# Dressing a Nanobody for a Greasy Patch Ringed with Charge

## The target site and the starting nanobody

The target is a secretion system C-terminal sorting domain-containing protein from Ignavibacteriota. Its site poses a mixed chemical problem. I39 and F72 offer a greasy surface that wants to be covered, but charged residues lie close by: E70 is negative, while R74 and K84 are positive. Beside them runs a polar stretch, S76 to S85, rich in serine and threonine. A binder has to satisfy all of this at once.

Target sequence: MEQNYPNPFNPTTKIRFSVPSQLRGSSLSSNVTLKVFDIYGNEIATLVDGELNSGEHSVVFDATGLPIGEYFYRLSSPTFSQTKSMGIIK

The starting binder is a nanobody, numbered here sequentially along its chain.

Starting design: DVQLVESGGGSVQAGGSLRLSCAASGKTYSLTLMGWFRQAPGKEREGVAAGYRSSGRTYYADSVKGRFTVSLDNAENTVYLQMNSLKPEDTALYYCAALNLEDYIVTSESLYDYWGQGTQVTVSS

Predicted starting complex, target first:
């Protein structure tokens, strides 16, 4: 998973990530979540929740209405998770 | 592969002070963020304070701002919570939690991947 761009941002940013191949199922896909949290671990948003084909993906996160500050986004699958921080500015 | 052990809890009169410690062991070199949480009986667990190990930047819940101070000792892999001007409403089980931002695999439903067992703080009037 890549660092979001722009960072810091207002009000939108893009998050690029890869879904690895696996030797299961007929579609070469994985169940993936991409969630946004605040500093205290409150879930702010779910950007991805579902089965995605292997390969490159991207999503846009729109933070309109959220306070400025530090936030965290986490990509999770059955086999891995990765967390990065991002900054919301005015 | 990371273990967190809290200590320093106890009973104190209102207006008193306590200092909580959280010692980290295991793969601690990549821990980025450490935080303090608390849960009073019959209430949901809430965030109290957090700190970044590298920058020293800190965050506080409004209810403890100006009374509590988080600090880090990177040489000892320990985070502290200095609690001053304690009130009866500060009575809770206090937890240490930690997050690794650089990498990797933890199956957790919360942002913070590693949690201690908690230490009890009781503030009497």
């Amino acid at each position: 998973m890549e660092q979001n761009y722009p960072n810091p941002f207002n009000p939108t940013t893009k998050i690029r990530f890869s879904v690895p191949s696996q030797l299961r199922g007929s579609s070469l896909s994985s169940n993936v979540t991409l969630k946004v949290f605040d500093i205290y671990g409150n879930e702010i948003a779910t950007l991805v929740d579902g089965e995605l084909n292997s390969g490159e993906h991207s999503v846009v996160f729109d933070a309109t209405g959220l306070p400025i500050g530090e936030y965290f986004y986490r990509l999770s699958s059955p086999t891995f998770s990765q967390t990065k921080s991002m900054g919301i500015i005015k | 592969d990371v273990q967190l052990v809290e200590s320093g809890g106890g009973s104190v009169q209102a207006g008193g002070s306590l200092r909580l410690s959280c010692a980290a062991s295991g793969k601690t070199y990549s821990l980025t963020l450490m935080g303090w949480f608390r849960q009073a009986p019959g209430k949901e667990r809430e965030g109290v304070a957090a700190g970044y190990r590298s920058s020293g930047r800190t965050y506080y819940a409004d209810s403890v701002k100006g009374r509590f101070t988080v600090s880090l000792d990177n040489a000892e892999n320990t985070v502290y919570l200095q609690m001053n001007s304690l009130k009866p409403e500060d009575t809770a089980l206090y937890y240490c939690a930690a997050l690794n931002l650089e990498d990797y695999i933890v199956t957790s439903e919360s942002l913070y991947d590693y949690w201690g067992q908690g230490t009890q703080v009781t503030v009497s009037s």

In the starting model, L33 in CDR1 and L99, L101 and L111 in CDR3 cover the greasy patch. Y52, R57 and Y59 in CDR2 face the target's E70, and D113 in CDR3 pairs with its R74. All of this is computation: both the structures and the verdicts come from a prediction model scoring the interface, and no assay was run.

## CDR3 and CDR1 around the greasy patch

Trial 1 made one mutation, S to E at position 110, late in CDR3. The serine's backbone hydrogen-bonded to the target's R74. The calculation saw no clear difference, so the starting design remained the current lead. E110 kept the same backbone hydrogen bond, which probably explains the result: a contact made by the backbone can survive a change of side chain.

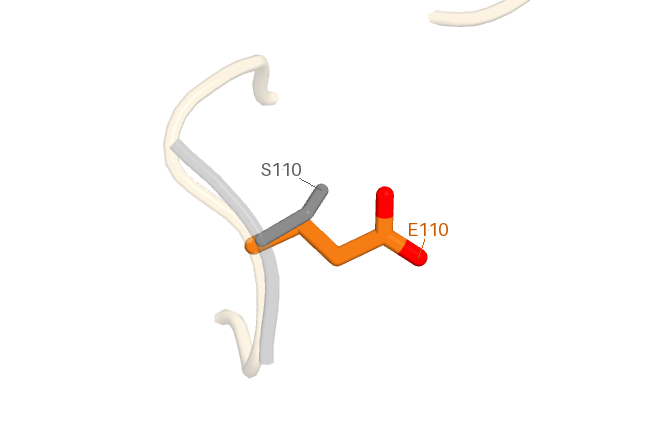
Close-up of S110E, with the old side chain gray, the new one orange and any target residues blue, as in later close-ups; here no target residue is close enough to be drawn. In every panel, a dashed line is a polar contact in that particular model; some don't hold up in repeat predictions, and the text doesn't count them.

Trial 2 paired L to E at position 33 in CDR1 with Y to G at position 104 in CDR3. L33 packed against the target's I39 and F72, while Y104 made only slight contact with S81. The pair is predicted to weaken binding, and the lead did not change. Neither new residue could be placed with confidence. A charged glutamate is a poor substitute for leucine beside greasy residues, which may be part of the reason, but the trial cannot separate the two mutations.

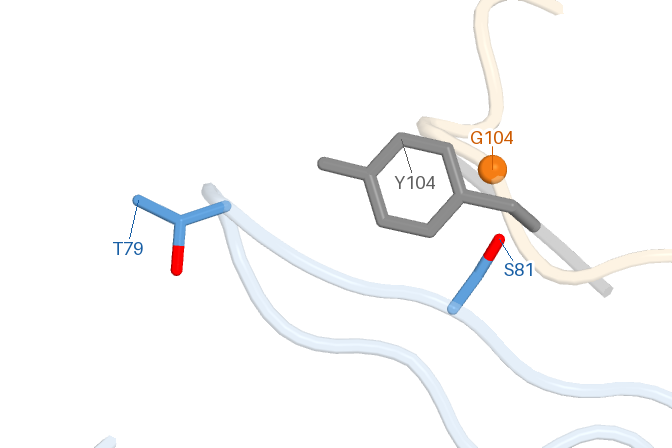
Close-up of Y104G, with the target's T79 and S81.

Trial 3 changed Y to W at position 112, near the end of CDR3. The tyrosine's side chain hydrogen-bonded to the backbone of the target's I39, and its ring rested on Y40. The variant scores level with the lead, which stayed in place. W112 kept the hydrogen bond and packed on I39 instead of Y40, although Y52 lost its packing on F72. Tryptophan is also a large aromatic residue that can hydrogen-bond, so it plausibly does much the same job.

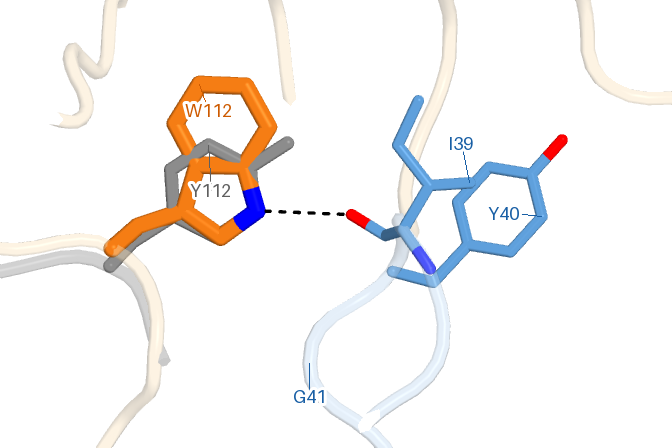
Close-up of Y112W, with the target's I39, Y40 and G41.

Trial 4 shortened a neighbor, L to V at position 111. The leucine packed on the target's F37, G41 and F72, and its backbone hydrogen-bonded to R74. This mutation is computed to be unfavorable, and it was not carried forward. The model no longer placed residue 111 reliably. Valine is just as greasy but smaller, so it may cover too little of the surface.

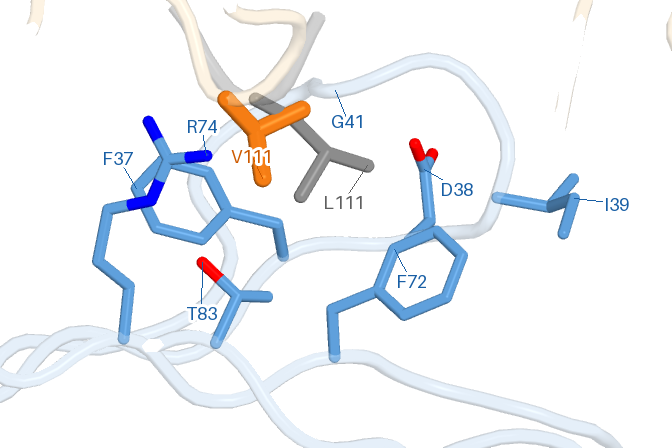
Close-up of L111V, with the target's F37, D38, I39, G41, F72, R74 and T83.

Trial 5 combined three CDR3 mutations: Y to T at position 104, L to M at 111 and Y to L at 112. Together they replaced the light touch on S81, the leucine's greasy packing and the tyrosine's contacts with I39 and Y40. The set scores far below the lead, which was kept. None of the three new residues had a trustworthy position. Leucine cannot make the side-chain hydrogen bond that Y112 made, which may have hurt, but the blame cannot be divided among the three.

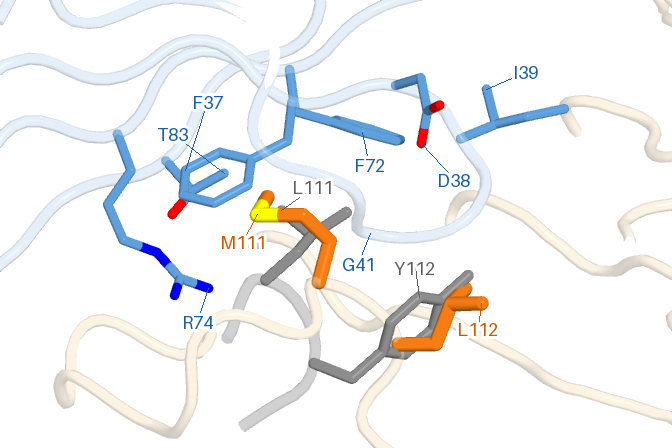
Close-up of L111M and Y112L, with the target's F37, D38, I39, G41, F72, R74 and T83.

## CDR2 beside E70, and position 112 again

Trial 6 changed Y to F at position 52 in CDR2. The tyrosine hydrogen-bonded to the target's E70 and packed on E70 and F72. The calculation neither favors nor disfavors the swap, and the lead stood. F52 lost the hydrogen bond but kept the packing and added I39, which A50 now touched as well. The extra greasy contact may have offset the lost polar one.

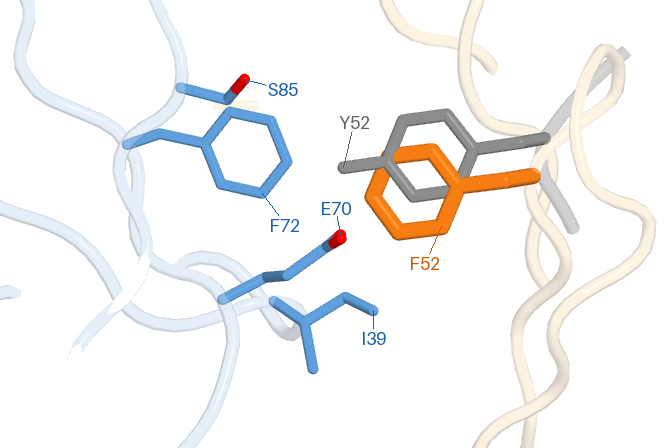
Close-up of Y52F, with the target's I39, E70, F72 and S85.

Trial 7 returned to position 112, this time with Y to K. At stake were the same hydrogen bond to the backbone of I39 and the packing on Y40. The mutation is strongly disfavored by the calculation, and the lead kept its tyrosine. The lysine had no dependable position in the model. It lacks an aromatic ring and brings a positive charge, either of which could be the problem where tryptophan had been tolerated.

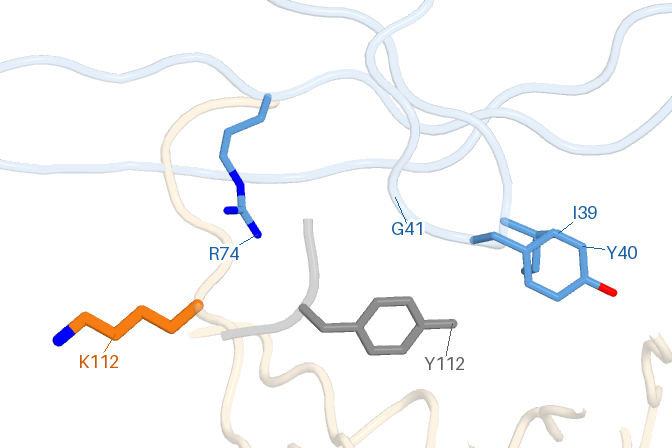
Close-up of Y112K, the variant laid onto the earlier design's pose, with the target's I39, Y40, G41 and R74.

## The middle of CDR3 along the polar stretch

Trial 8 made three mutations in CDR3: E to D at position 102, I to T at 105 and T to G at 107. Before the change, I105 packed on the target's T79, while E102 and T107 had no steady contact. The trio is predicted to strengthen binding by a large margin, and it became the current lead. D102 now formed a salt bridge with K84 and backbone hydrogen bonds to Q82 and T83, and T105 formed a backbone hydrogen bond with S81. G107 lay lightly against S77 to S81. Elsewhere, A50 gained packing on I39, L99 on T83 and Y104 on Q82. The new hydrogen bonds and the pairing of opposite charges probably contribute, though the gain belongs to the three mutations together.

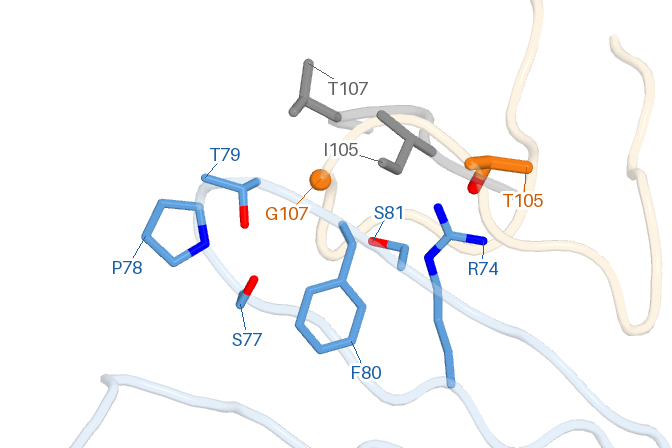
Close-up of I105T and T107G, with the target's R74, S77, P78, T79, F80 and S81.

Trial 9 built on that lead with D to G at position 103 and S to E at 110. D103 only skimmed the target's S81 and Q82, and S110 held its backbone hydrogen bond to R74. The pair scores above the lead and replaced it. G103 still made only light contact, now reaching T83 too, E110 kept the hydrogen bond, and L111 gained packing on I39. S110E had made no clear difference alone in the starting design, which hints at D103G, but the two were not separated here and the contacts offer no firm explanation.

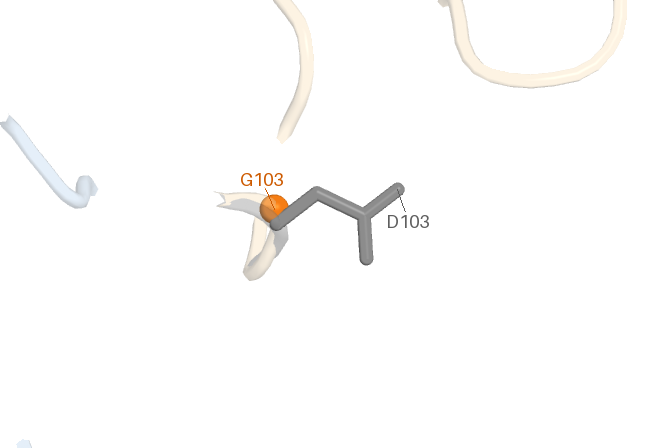
Close-up of D103G, where no target residue is close enough to be drawn.

Trial 10 changed L to D at position 99, near the start of CDR3. The leucine packed on the target's F72 and T83. The result is computed to be highly unfavorable, and L99 stayed. The aspartate could not be placed with any certainty. A charged side chain is a poor partner for F72, which is the likely reason.

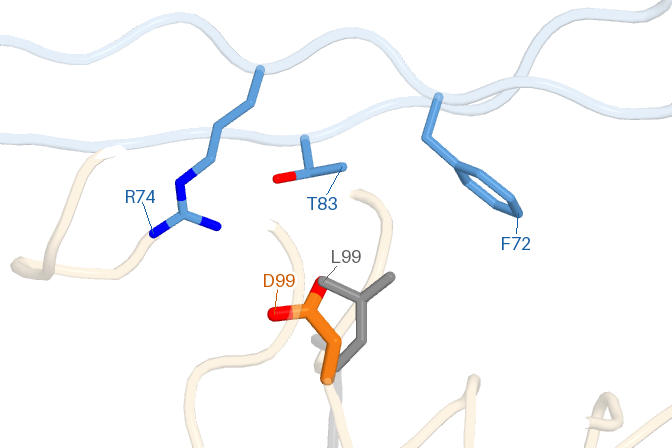
Close-up of L99D, with the target's F72, R74 and T83.

Trial 11 paired D to E at position 102 with G to Q at 107. D102 held the salt bridge with K84 and the backbone hydrogen bonds to Q82 and T83, while G107 lay lightly along S77 to S81. Binding is predicted to weaken greatly, and the lead was unchanged. E102 merely grazed T83, and Q107 grazed S81. L99 lost its packing on T83, S108 its backbone hydrogen bond to S81 and E109 its packing on T33, while Y52 gained packing on F72. Glutamate keeps the negative charge but is longer, so size may matter at 102; the bulkier residue at 107 could equally be responsible.

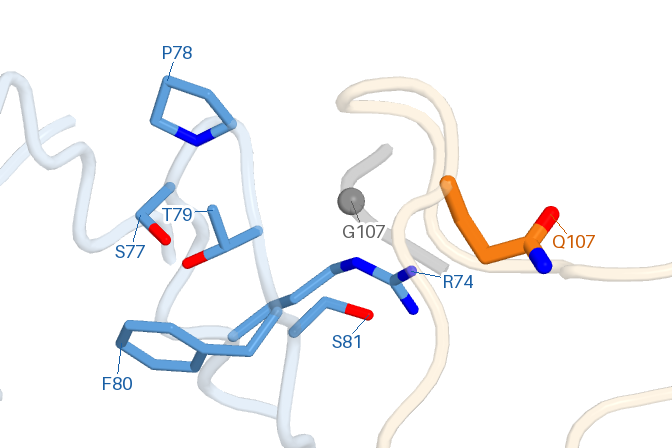
Close-up of G107Q, with the target's R74, S77, P78, T79, F80 and S81.

Trial 12 joined Y to F at position 52 with D to Y at 102. Y52 hydrogen-bonded to E70 and packed on it, and D102 had the contacts just described. The pair is heavily disfavored by the calculation, so neither mutation was kept. F52 packed on E70 and F72, but Y102 only brushed T83. Y112 gained packing on Y40, and L111 lost its contact with I39. Tyrosine has no negative charge to offer K84, and Y52F alone had been neutral in the starting design, so suspicion falls on position 102 without being proven.

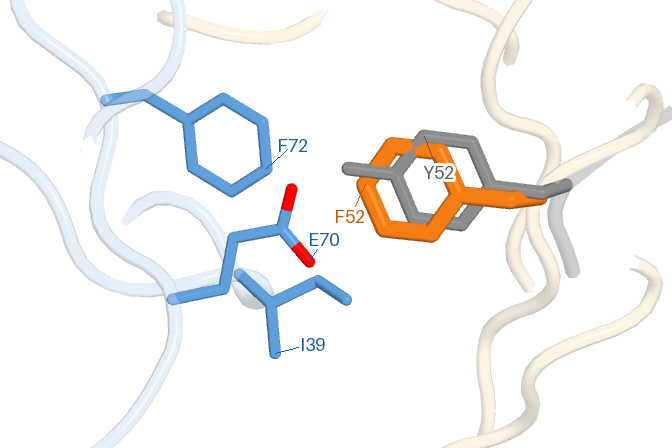
Close-up of Y52F, with the target's I39, E70 and F72.

Trial 13 changed V to G at position 106. The valine made only light contact with the target's R74, F80 and S81. The score was essentially unchanged, and the lead kept its valine. G106 gained a backbone hydrogen bond to S81. With so little side-chain contact to lose, a neutral result is unsurprising.

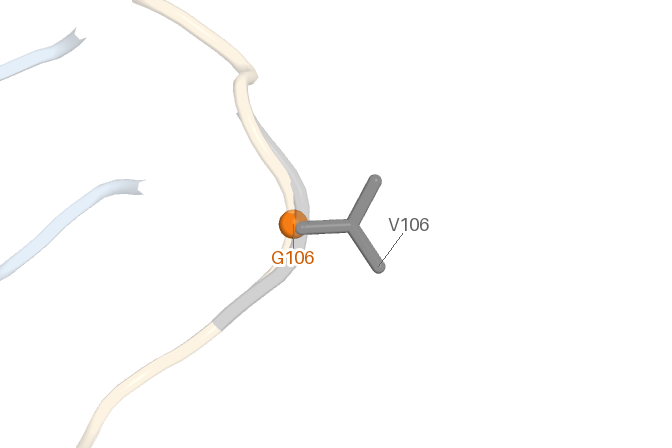
Close-up of V106G, where no target residue is close enough to be drawn.

## CDR2 between I39 and E70

Trial 14 changed Y to R at position 59. The tyrosine packed on the target's I39 and hydrogen-bonded to E70. No clear change was predicted, and the lead was retained. R59 still packed on I39 but lost the hydrogen bond, while the binder's R57 formed a salt bridge with E70 and Y52 packed on I39. That new salt bridge may have made up for the loss.

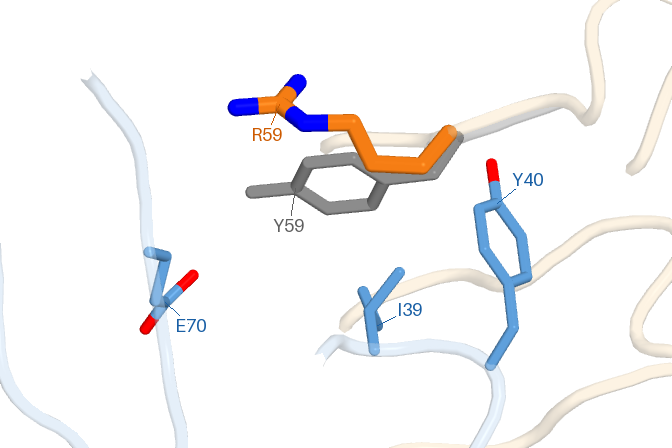
Close-up of Y59R, with the target's I39, Y40 and E70.

Trial 15 combined Y to E at position 52, Y to N at 59 and L to M at 111. The two tyrosines both hydrogen-bonded to E70, and L111 packed on F37, I39, G41 and F72 with its backbone bonded to R74. The trio is predicted to weaken binding and was set aside. E52 put a second negative charge close to E70, a likely source of repulsion. N59 still packed on I39 and gained a backbone hydrogen bond to Y40, M111 kept all of the leucine's contacts, and L99 lost its packing on F72. The mutations were not tested separately.

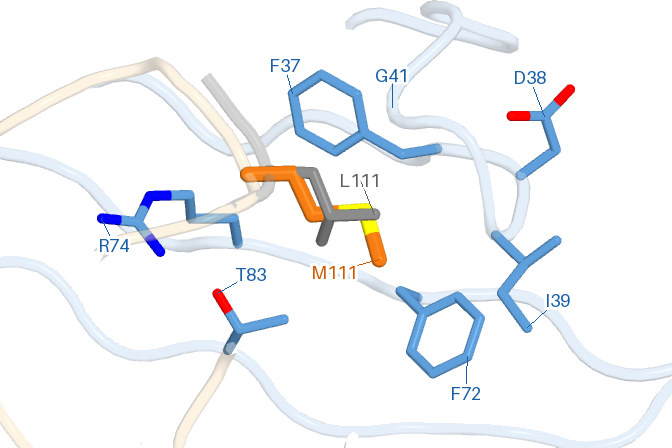
Close-up of L111M, with the target's F37, D38, I39, G41, F72, R74 and T83.

## CDR1 over I39 and F72

Trial 16 changed L to I at position 33, where the leucine packed on the target's I39. The swap is computed to be favorable, and it became the current lead. I33 packed on F72 instead, while L99 lost its own contact with F72. Isoleucine is equally greasy and similar in size, which suits the patch, but the contacts do not show why it should score better than leucine.

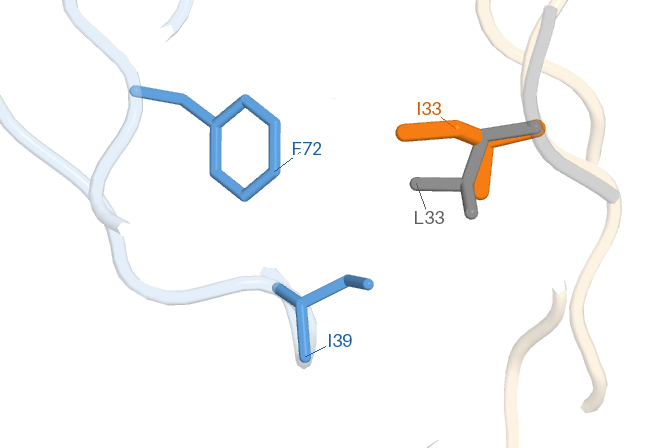
Close-up of L33I, with the target's I39 and F72.

## The overall best and what this target wants

The design from trial 16 is the overall best, predicted to bind far more strongly than the start. It carries L33I, E102D, D103G, I105T, T107G and S110E.

Final design: DVQLVESGGGSVQAGGSLRLSCAASGKTYSLTIMGWFRQAPGKEREGVAAGYRSSGRTYYADSVKGRFTVSLDNAENTVYLQMNSLKPEDTALYYCAALNLDGYTVGSEELYDYWGQGTQVTVSS

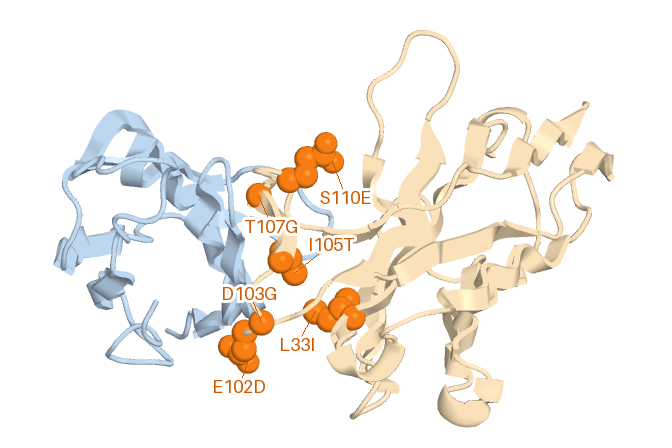
The whole final complex, with the target pale blue, the binder pale orange and the side chains that differ from the start shown as orange spheres.

For the greasy patch around I39 and F72, the predictions favor uncharged, greasy side chains at binder positions 33, 99 and 111. Isoleucine did best at 33, and aspartate at 99 was costly. At 111, leucine outscored valine, while methionine was tried only alongside other mutations. Position 112 favors a large aromatic that can hydrogen-bond to the backbone of I39: tyrosine and tryptophan scored alike, and lysine fared badly.

Along the polar stretch, the predictions favor aspartate at 102, opposite K84, with threonine at 105 and glycine at 107. These arrived together, and the later replacements at 102 and 107 were also tested in combination, so their separate worth is unsettled. Positions 106 and 110 appear tolerant.

Near E70, position 52 accepts tyrosine or phenylalanine, and 59 accepts tyrosine or arginine. A negative charge at 52 is best avoided, though that advice rests on a trial with three mutations. Overall, the predictions favor covering the greasy patch fully, meeting each charge with its opposite and keeping charged side chains off I39 and F72.